Q: What surface of the target does the binder cover?

A: The target is the putative repressor LexA from Ligilactobacillus equi, possibly just one domain of it. The binder, a nanobody, covers one face of a helix, the loop that follows it, and a neighboring helical patch with an exposed phenylalanine. All structures and binding outcomes here are computed, not measured.

Q: These are the sequences, each numbered sequentially from its first residue, with no antibody numbering scheme.

Target: MDYAEHVKSSVAKYLAKHLAESNMTINAMAKDMNAKGYLIRPTTLANYFNGATMVPGSNALMIADYCGTSVDELLGAYVE

Starting nanobody: QVKLEESGGGLVQAGGSLRLSCAASERTSSMLGMAWFRQAPGAEREFVAVIIWKSGVAYYADSVKGRFTISRDNAKVTVYLQMNNLKREDTAVYFCAVLSDGSVLKRPEDYDYWGQGTQVTVSS

Structure prediction before any mutation:
């Protein structure tokens, strides 16, 4: 398994699901995150959505906390 | 200006398969992905599937999960919709559209660039 590609894919998939279920754009989510004290640039969030960049651990914790999910679910720890 | 051209529609018997294509005239920096919507007579446009261009990650409407597969070819700036086990309820005009950072994935009114549509008719 390529763990880096797996993690990037899992985060991108989770963000797509979250945006779809919450009826948000990427920009709206970033704005809402910042308004609630989760500091993230819209371009950083977009890169995770695109699977373009690896999420650092601090941002994984922040995104999981914002979304109300676990880091394990966000990063795809439970592969079946 | 991005132009989208759908193809691959037609008449098929229930249980059959079709593969739709949507070719974009160019890739722009604002294009995050491509989506398929469908519209049956007398109904509103309904989200079917979306693919994120760079990652290849897909998200599907519940009604088509397990039957439809969206994919892309980056070199051709083209997305495909493989539709298997077609049902009469899948009869509609299928439209492709460009996903941008201003689009809510499932909301058709947030999409600015659409193809002209391709008809899919599923007979009993």
């Amino acid at each position: 398994m390529d763990y880096a590609e797996h993690v990037k894919s899992s985060v991108a998939k989770y963000l797509a699901k979250h945006l779809a279920e919450s009826n948000m754009t990427i920009n709206a989510m970033a704005k809402d995150m910042n308004a609630k004290g989760y500091l993230i640039r819209p371009t950083t969030l977009a890169n995770y959505f695109n699977g373009a960049t690896m999420v650092p651990g601090s941002n994984a914790l922040m995104i999981a906390d914002y979304c109300g999910t676990s880091v394990d679910e966000l990063l795809g720890a439970y592969v079946e | 200006q991005v132009k989208l051209e759908e193809s691959g529609g037609g008449l098929v018997q229930a249980g059959g398969s079709l593969r739709l294509s949507c070719a974009a005239s160019e890739r722009t920096s604002s294009m995050l992905g491509m989506a398929w919507f469908r519209q049956a007579p007398g109904a509103e446009r309904e989200f079917v599937a979306v693919i994120i261009w760079k990652s290849g990650v897909a998200y599907y409407a519940d009604s088509v999960k397990g039957r439809f597969t969206i994919s892309r070819d980056n070199a051709k700036v083209t997305v495909y919709l493989q539709m298997n086990n077609l049902k009469r309820e899948d009869t509609a005009v299928y439209f492709c559209a460009v996903l941008s950072d201003g689009s809510v994935l499932k909301r058709p009114e947030d999409y600015d660039y659409w193809g002209q549509g391709t008809q899919v008719t599923v007979s009993s």

How do they meet?

A: The binder's L32 in CDR1, I52 in CDR2 and L99 in CDR3 gather around the target's F49. In CDR2, K54 rests against the target's N50, S55 makes a backbone-to-backbone hydrogen bond with it, and V57 and Y59 lie along the helix. In CDR3, V104, L105 and K106 cover the end of that helix and the loop. This design is the first template, meaning the best so far, on which each candidate is built and against which it is judged.

Q: What does V104→P do in CDR3?

A: It is predicted to bind much more weakly. Valine lies against the target's N23 and M24, while the proline candidate has no reliable pose. Proline removes a backbone NH and restricts the chain, which may keep CDR3 from fitting this loop.

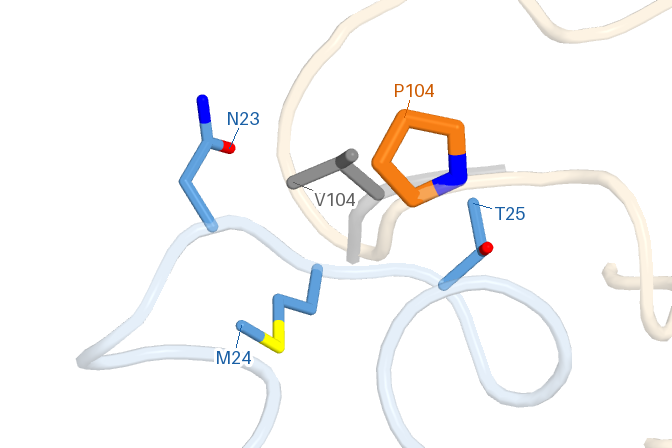
V104→P beside the target's N23, M24 and T25, with the old side chain gray, the new one orange and target residues blue. Here and below, any dashes link polar atoms that lie close in one sampled model; the text follows the consensus of the predictions, so the two can differ.

Q: And L105→D, next door?

A: That edit is expected to hurt badly. Leucine sits against the target's A16, and with aspartate the model cannot place the binder confidently. An alanine methyl group offers a carboxylate nothing to pair with, so the likely cost is burying a charge where a hydrophobic contact belongs.

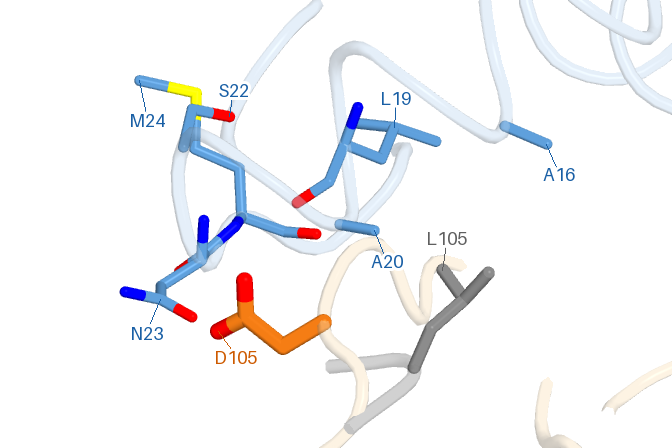
L105→D laid onto the template's pose, near the target's A16, L19, A20 and M24.

Q: How does V57→Q fare in CDR2?

A: Much weaker binding is predicted. Valine nestles against the target's A12 and K13, and no dependable arrangement emerges with glutamine. A compact nonpolar group probably suits this stretch of helix better than a longer, polar one.

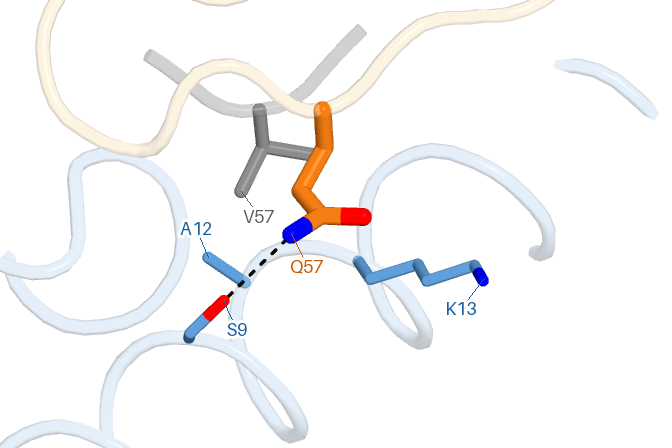
V57→Q with the target's S9, A12 and K13.

Q: What about R107→Y in CDR3?

A: It is expected to hurt severely. Arginine has no consistent contact with the target, yet the tyrosine candidate lacks a trustworthy pose. The contacts do not explain this, though the arginine might help shape CDR3.

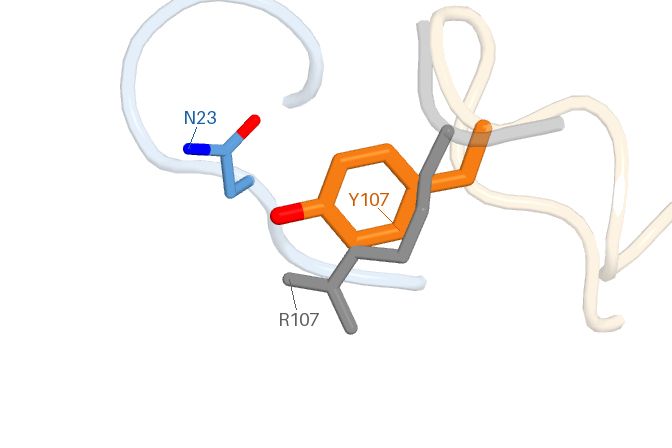
R107→Y near the target's N23.

Q: What happens with I52→S in CDR2?

A: This candidate is predicted to bind more weakly. Isoleucine presses against the target's F49, and serine leaves the pose uncertain. Being small and polar, serine presumably cannot supply the surface that fits against the ring.

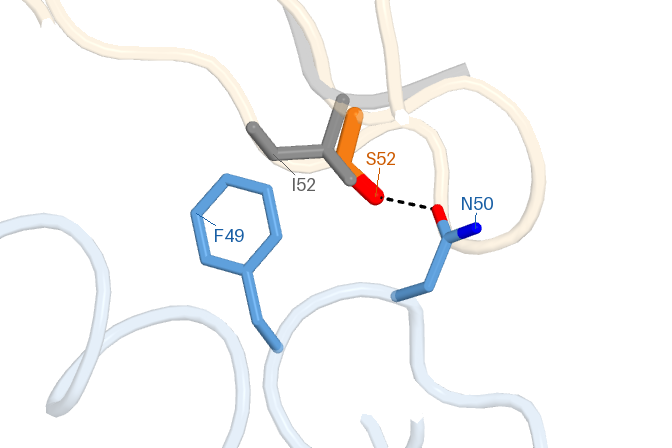
I52→S with the target's F49 and N50.

Q: And D101→L in CDR3?

A: The edit is expected to hurt. Aspartate only grazes the target's T25, I26 and N27, and with leucine there is no settled pose. Such light contact says little about the cause, but the polar side chain may support the conformation of CDR3.

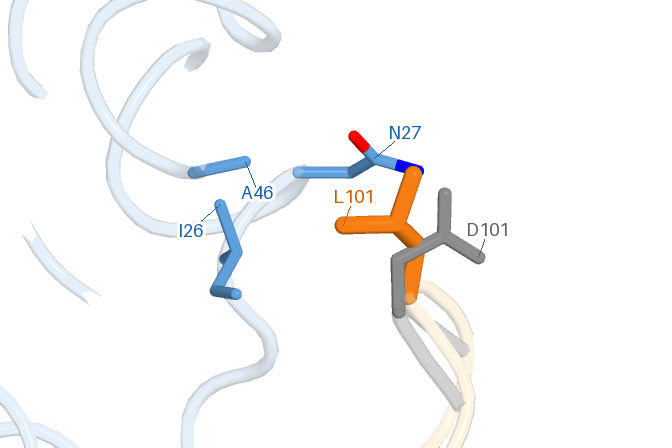
D101→L with the target's I26, N27 and A46.

Q: What does D101→G do at the same position?

A: The prediction is for far weaker binding. The aspartate's faint contacts again give way to an uncertain pose. Both a hydrophobic replacement and removal of the side chain lose ground, which suggests that aspartate itself contributes something. The starting design remains the template.

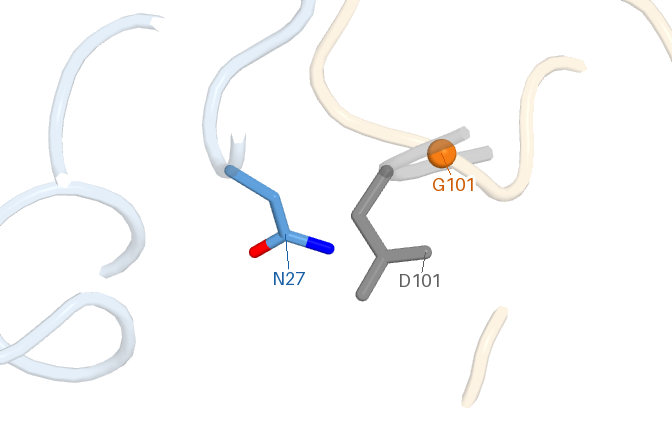
D101→G laid onto the template's pose, near the target's N27.

Q: How about K106→T in CDR3?

A: It is predicted to bind more tightly, and it becomes the template. Lysine lies against the target's A20, whereas threonine just brushes A20 and N23. The binder's L99 also loses its packing on F49. With less contact, the gain has no obvious explanation, although a short, branched side chain may be easier to accommodate than a long, charged one.

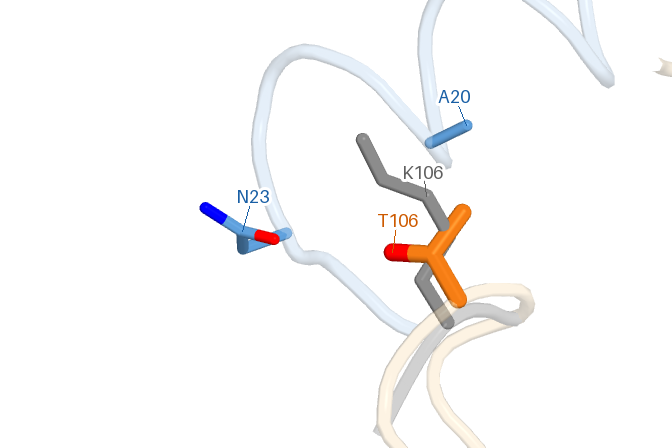
K106→T with the target's A20 and N23.

Q: What comes of S103→G, also in CDR3?

A: It is expected to help greatly, and it is carried forward alongside T106. Serine and glycine both only skim the target's T25. The difference appears elsewhere, as the binder's L32 and L105 gain packing against F49 relative to the template. Glycine permits backbone angles that other residues disfavor, so it may let the loop settle and bring hydrophobic side chains up to the ring.

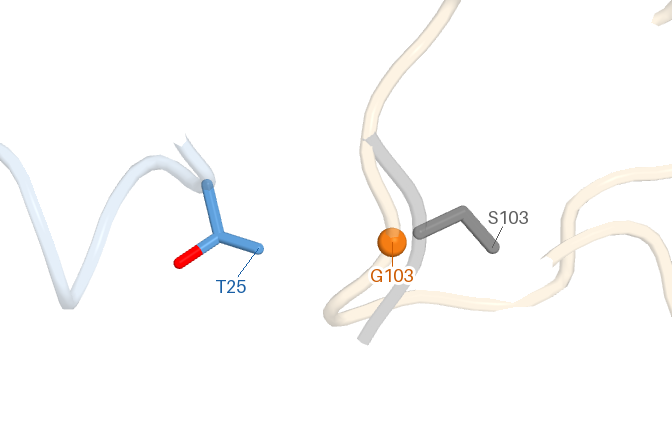
S103→G beside the target's T25.

Q: And G103→P on that template?

A: Binding is predicted to be much weaker. Glycine's light touch on the target's T25 is replaced by a pose too uncertain to read. Glycine ranks above both serine and proline here, consistent with a need for backbone freedom or very little bulk. The glycine stays.

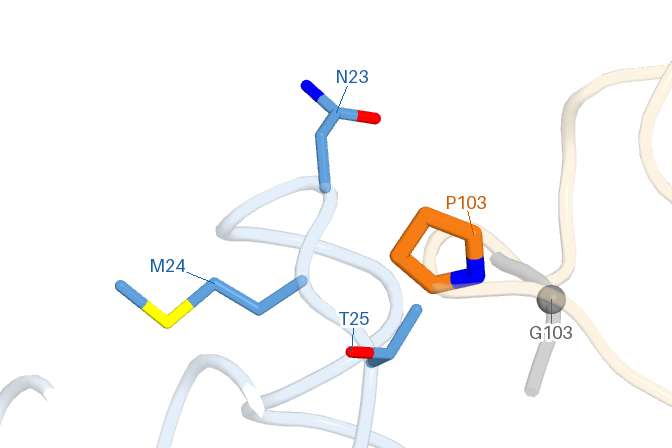
G103→P laid onto the template's pose, with the target's N23, M24 and T25.

Q: What does I52→L do in CDR2?

A: It is expected to hurt a great deal. Isoleucine packs against the target's F49, but its isomer yields no convincing pose. Taken with the serine result, this implies that hydrophobicity alone is not enough. Isoleucine branches closer to the backbone than leucine, and that shape probably matters.

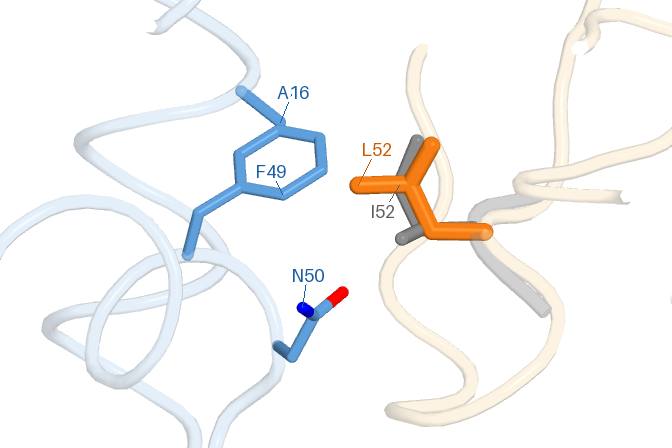
I52→L laid onto the template's pose, with the target's A16, F49 and N50.

Q: How does S30→G fare in CDR1?

A: Predicted binding is about the same, so the template keeps serine. Neither residue makes lasting contact with the target, and the added flexibility seems to matter little here.

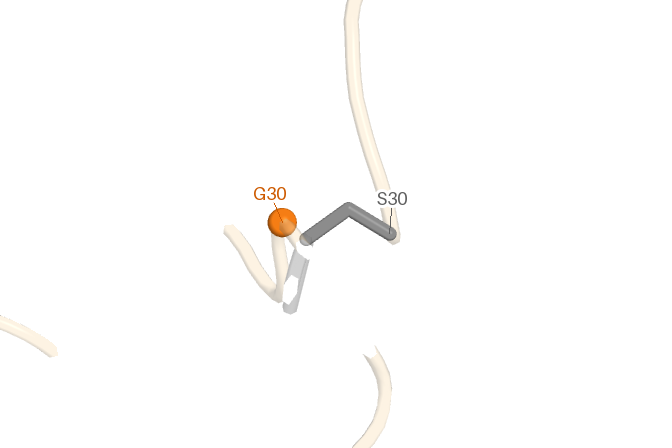
S30→G, with no target residue close enough to be drawn.

Q: And L32→I, further along CDR1?

A: It is expected to make little difference, and leucine is retained. Both side chains rest against the target's F49. Unlike binder position 52, this spot beside the ring appears to accept either branching pattern.

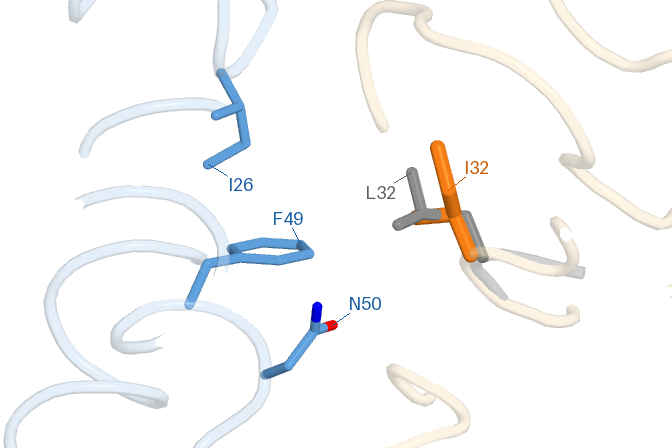
L32→I with the target's I26, F49 and N50.

Q: What about G102→D in CDR3?

A: This candidate is predicted to bind more tightly and takes over as the template. Glycine hardly reaches the target's T25. Aspartate packs against T25 and I26 and hydrogen bonds to the backbone of I26 and N27. Those two residues begin a helix, where backbone NH groups typically lack partners. A carboxylate is well suited to capping such a site, which plausibly accounts for the gain.

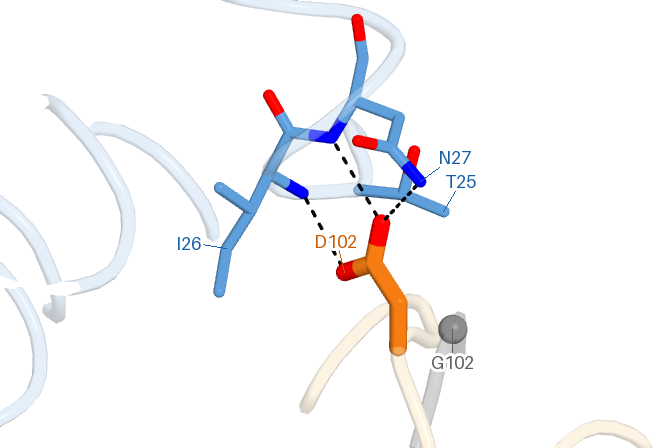
G102→D with the target's T25, I26 and N27.

Q: What does K54→R change in CDR2?

A: Predicted binding is essentially unchanged, and lysine stays. Arginine lies against the target's N50 just as lysine does. Both are long and positively charged, and the guanidinium group apparently adds nothing useful.

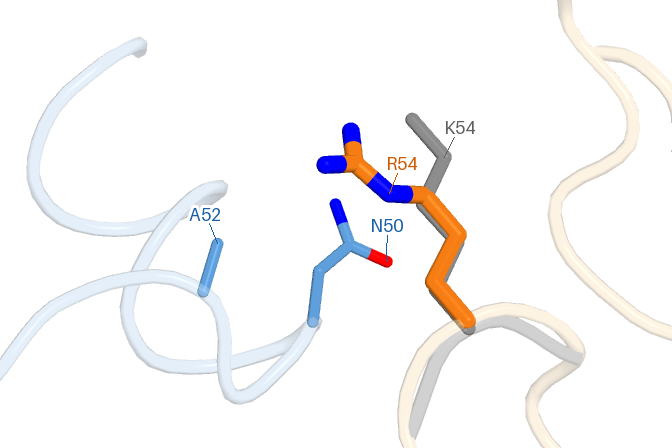
K54→R with the target's N50 and A52.

Q: And T106→V in CDR3?

A: It is expected neither to help nor to hurt appreciably, so threonine remains. Threonine brushes the target's A20 and N23, while valine packs against A20. The two are similar in size and branching, which suggests that compact shape counts for more here than the hydroxyl group.

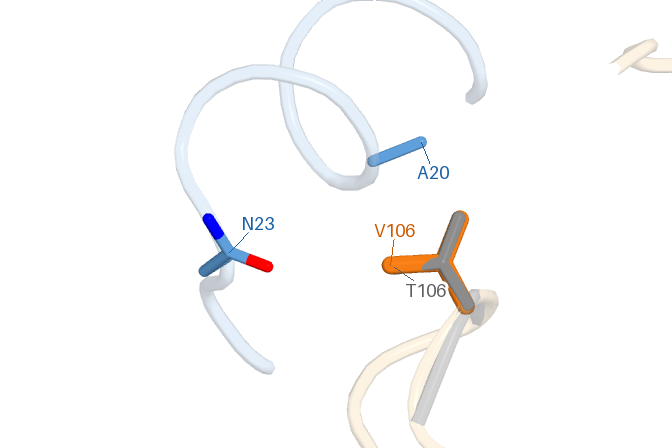
T106→V with the target's A20 and N23.

Q: Which design comes out best overall?

A: The one carrying G102→D/S103→G/K106→T, all in CDR3. It has a confidently modelled interface and is predicted to bind much more tightly than the starting design.

Its sequence is: QVKLEESGGGLVQAGGSLRLSCAASERTSSMLGMAWFRQAPGAEREFVAVIIWKSGVAYYADSVKGRFTISRDNAKVTVYLQMNNLKREDTAVYFCAVLSDDGVLTRPEDYDYWGQGTQVTVSS

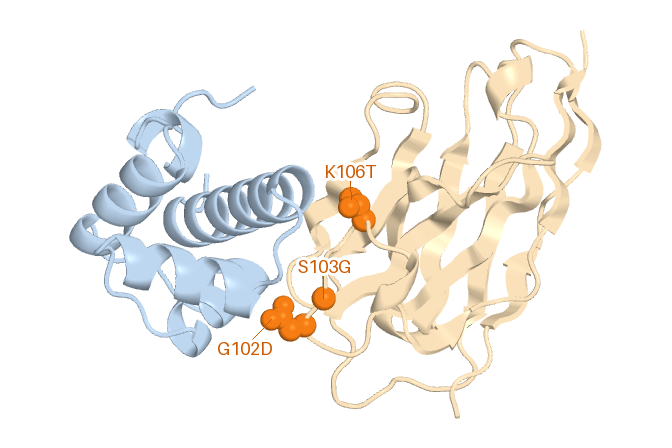
The whole final complex, with the target pale blue, the binder pale orange and the side chains that differ from the start as orange spheres.

Q: What does this target want from a binder?

A: The predictions favor hydrophobic packing around the target's F49, supplied by the binder's L32, I52 and L105. Position 32 accepts leucine or isoleucine, while 52 prefers isoleucine to both serine and leucine. Along the target's helix, they favor compact, nonpolar V57 against A12 and K13, and L105 against A16 and A20. The binder's Y59 covers K17 and A20, and S55 meets N50, though neither is varied here. Lysine or arginine serves at 54, also beside N50.

Around the target's loop, the preferred arrangement is aspartate at binder position 102 to bond with the backbone of I26 and N27, glycine at 103, valine at 104 against N23 and M24, and a short, branched residue at 106.

The predictions disfavor proline at 103 or 104, aspartate at 105 and glutamine at 57. They also favor leaving the binder's D101 and R107 in place, since the replacements tried there are expected to hurt even though these residues make little or no contact with the target.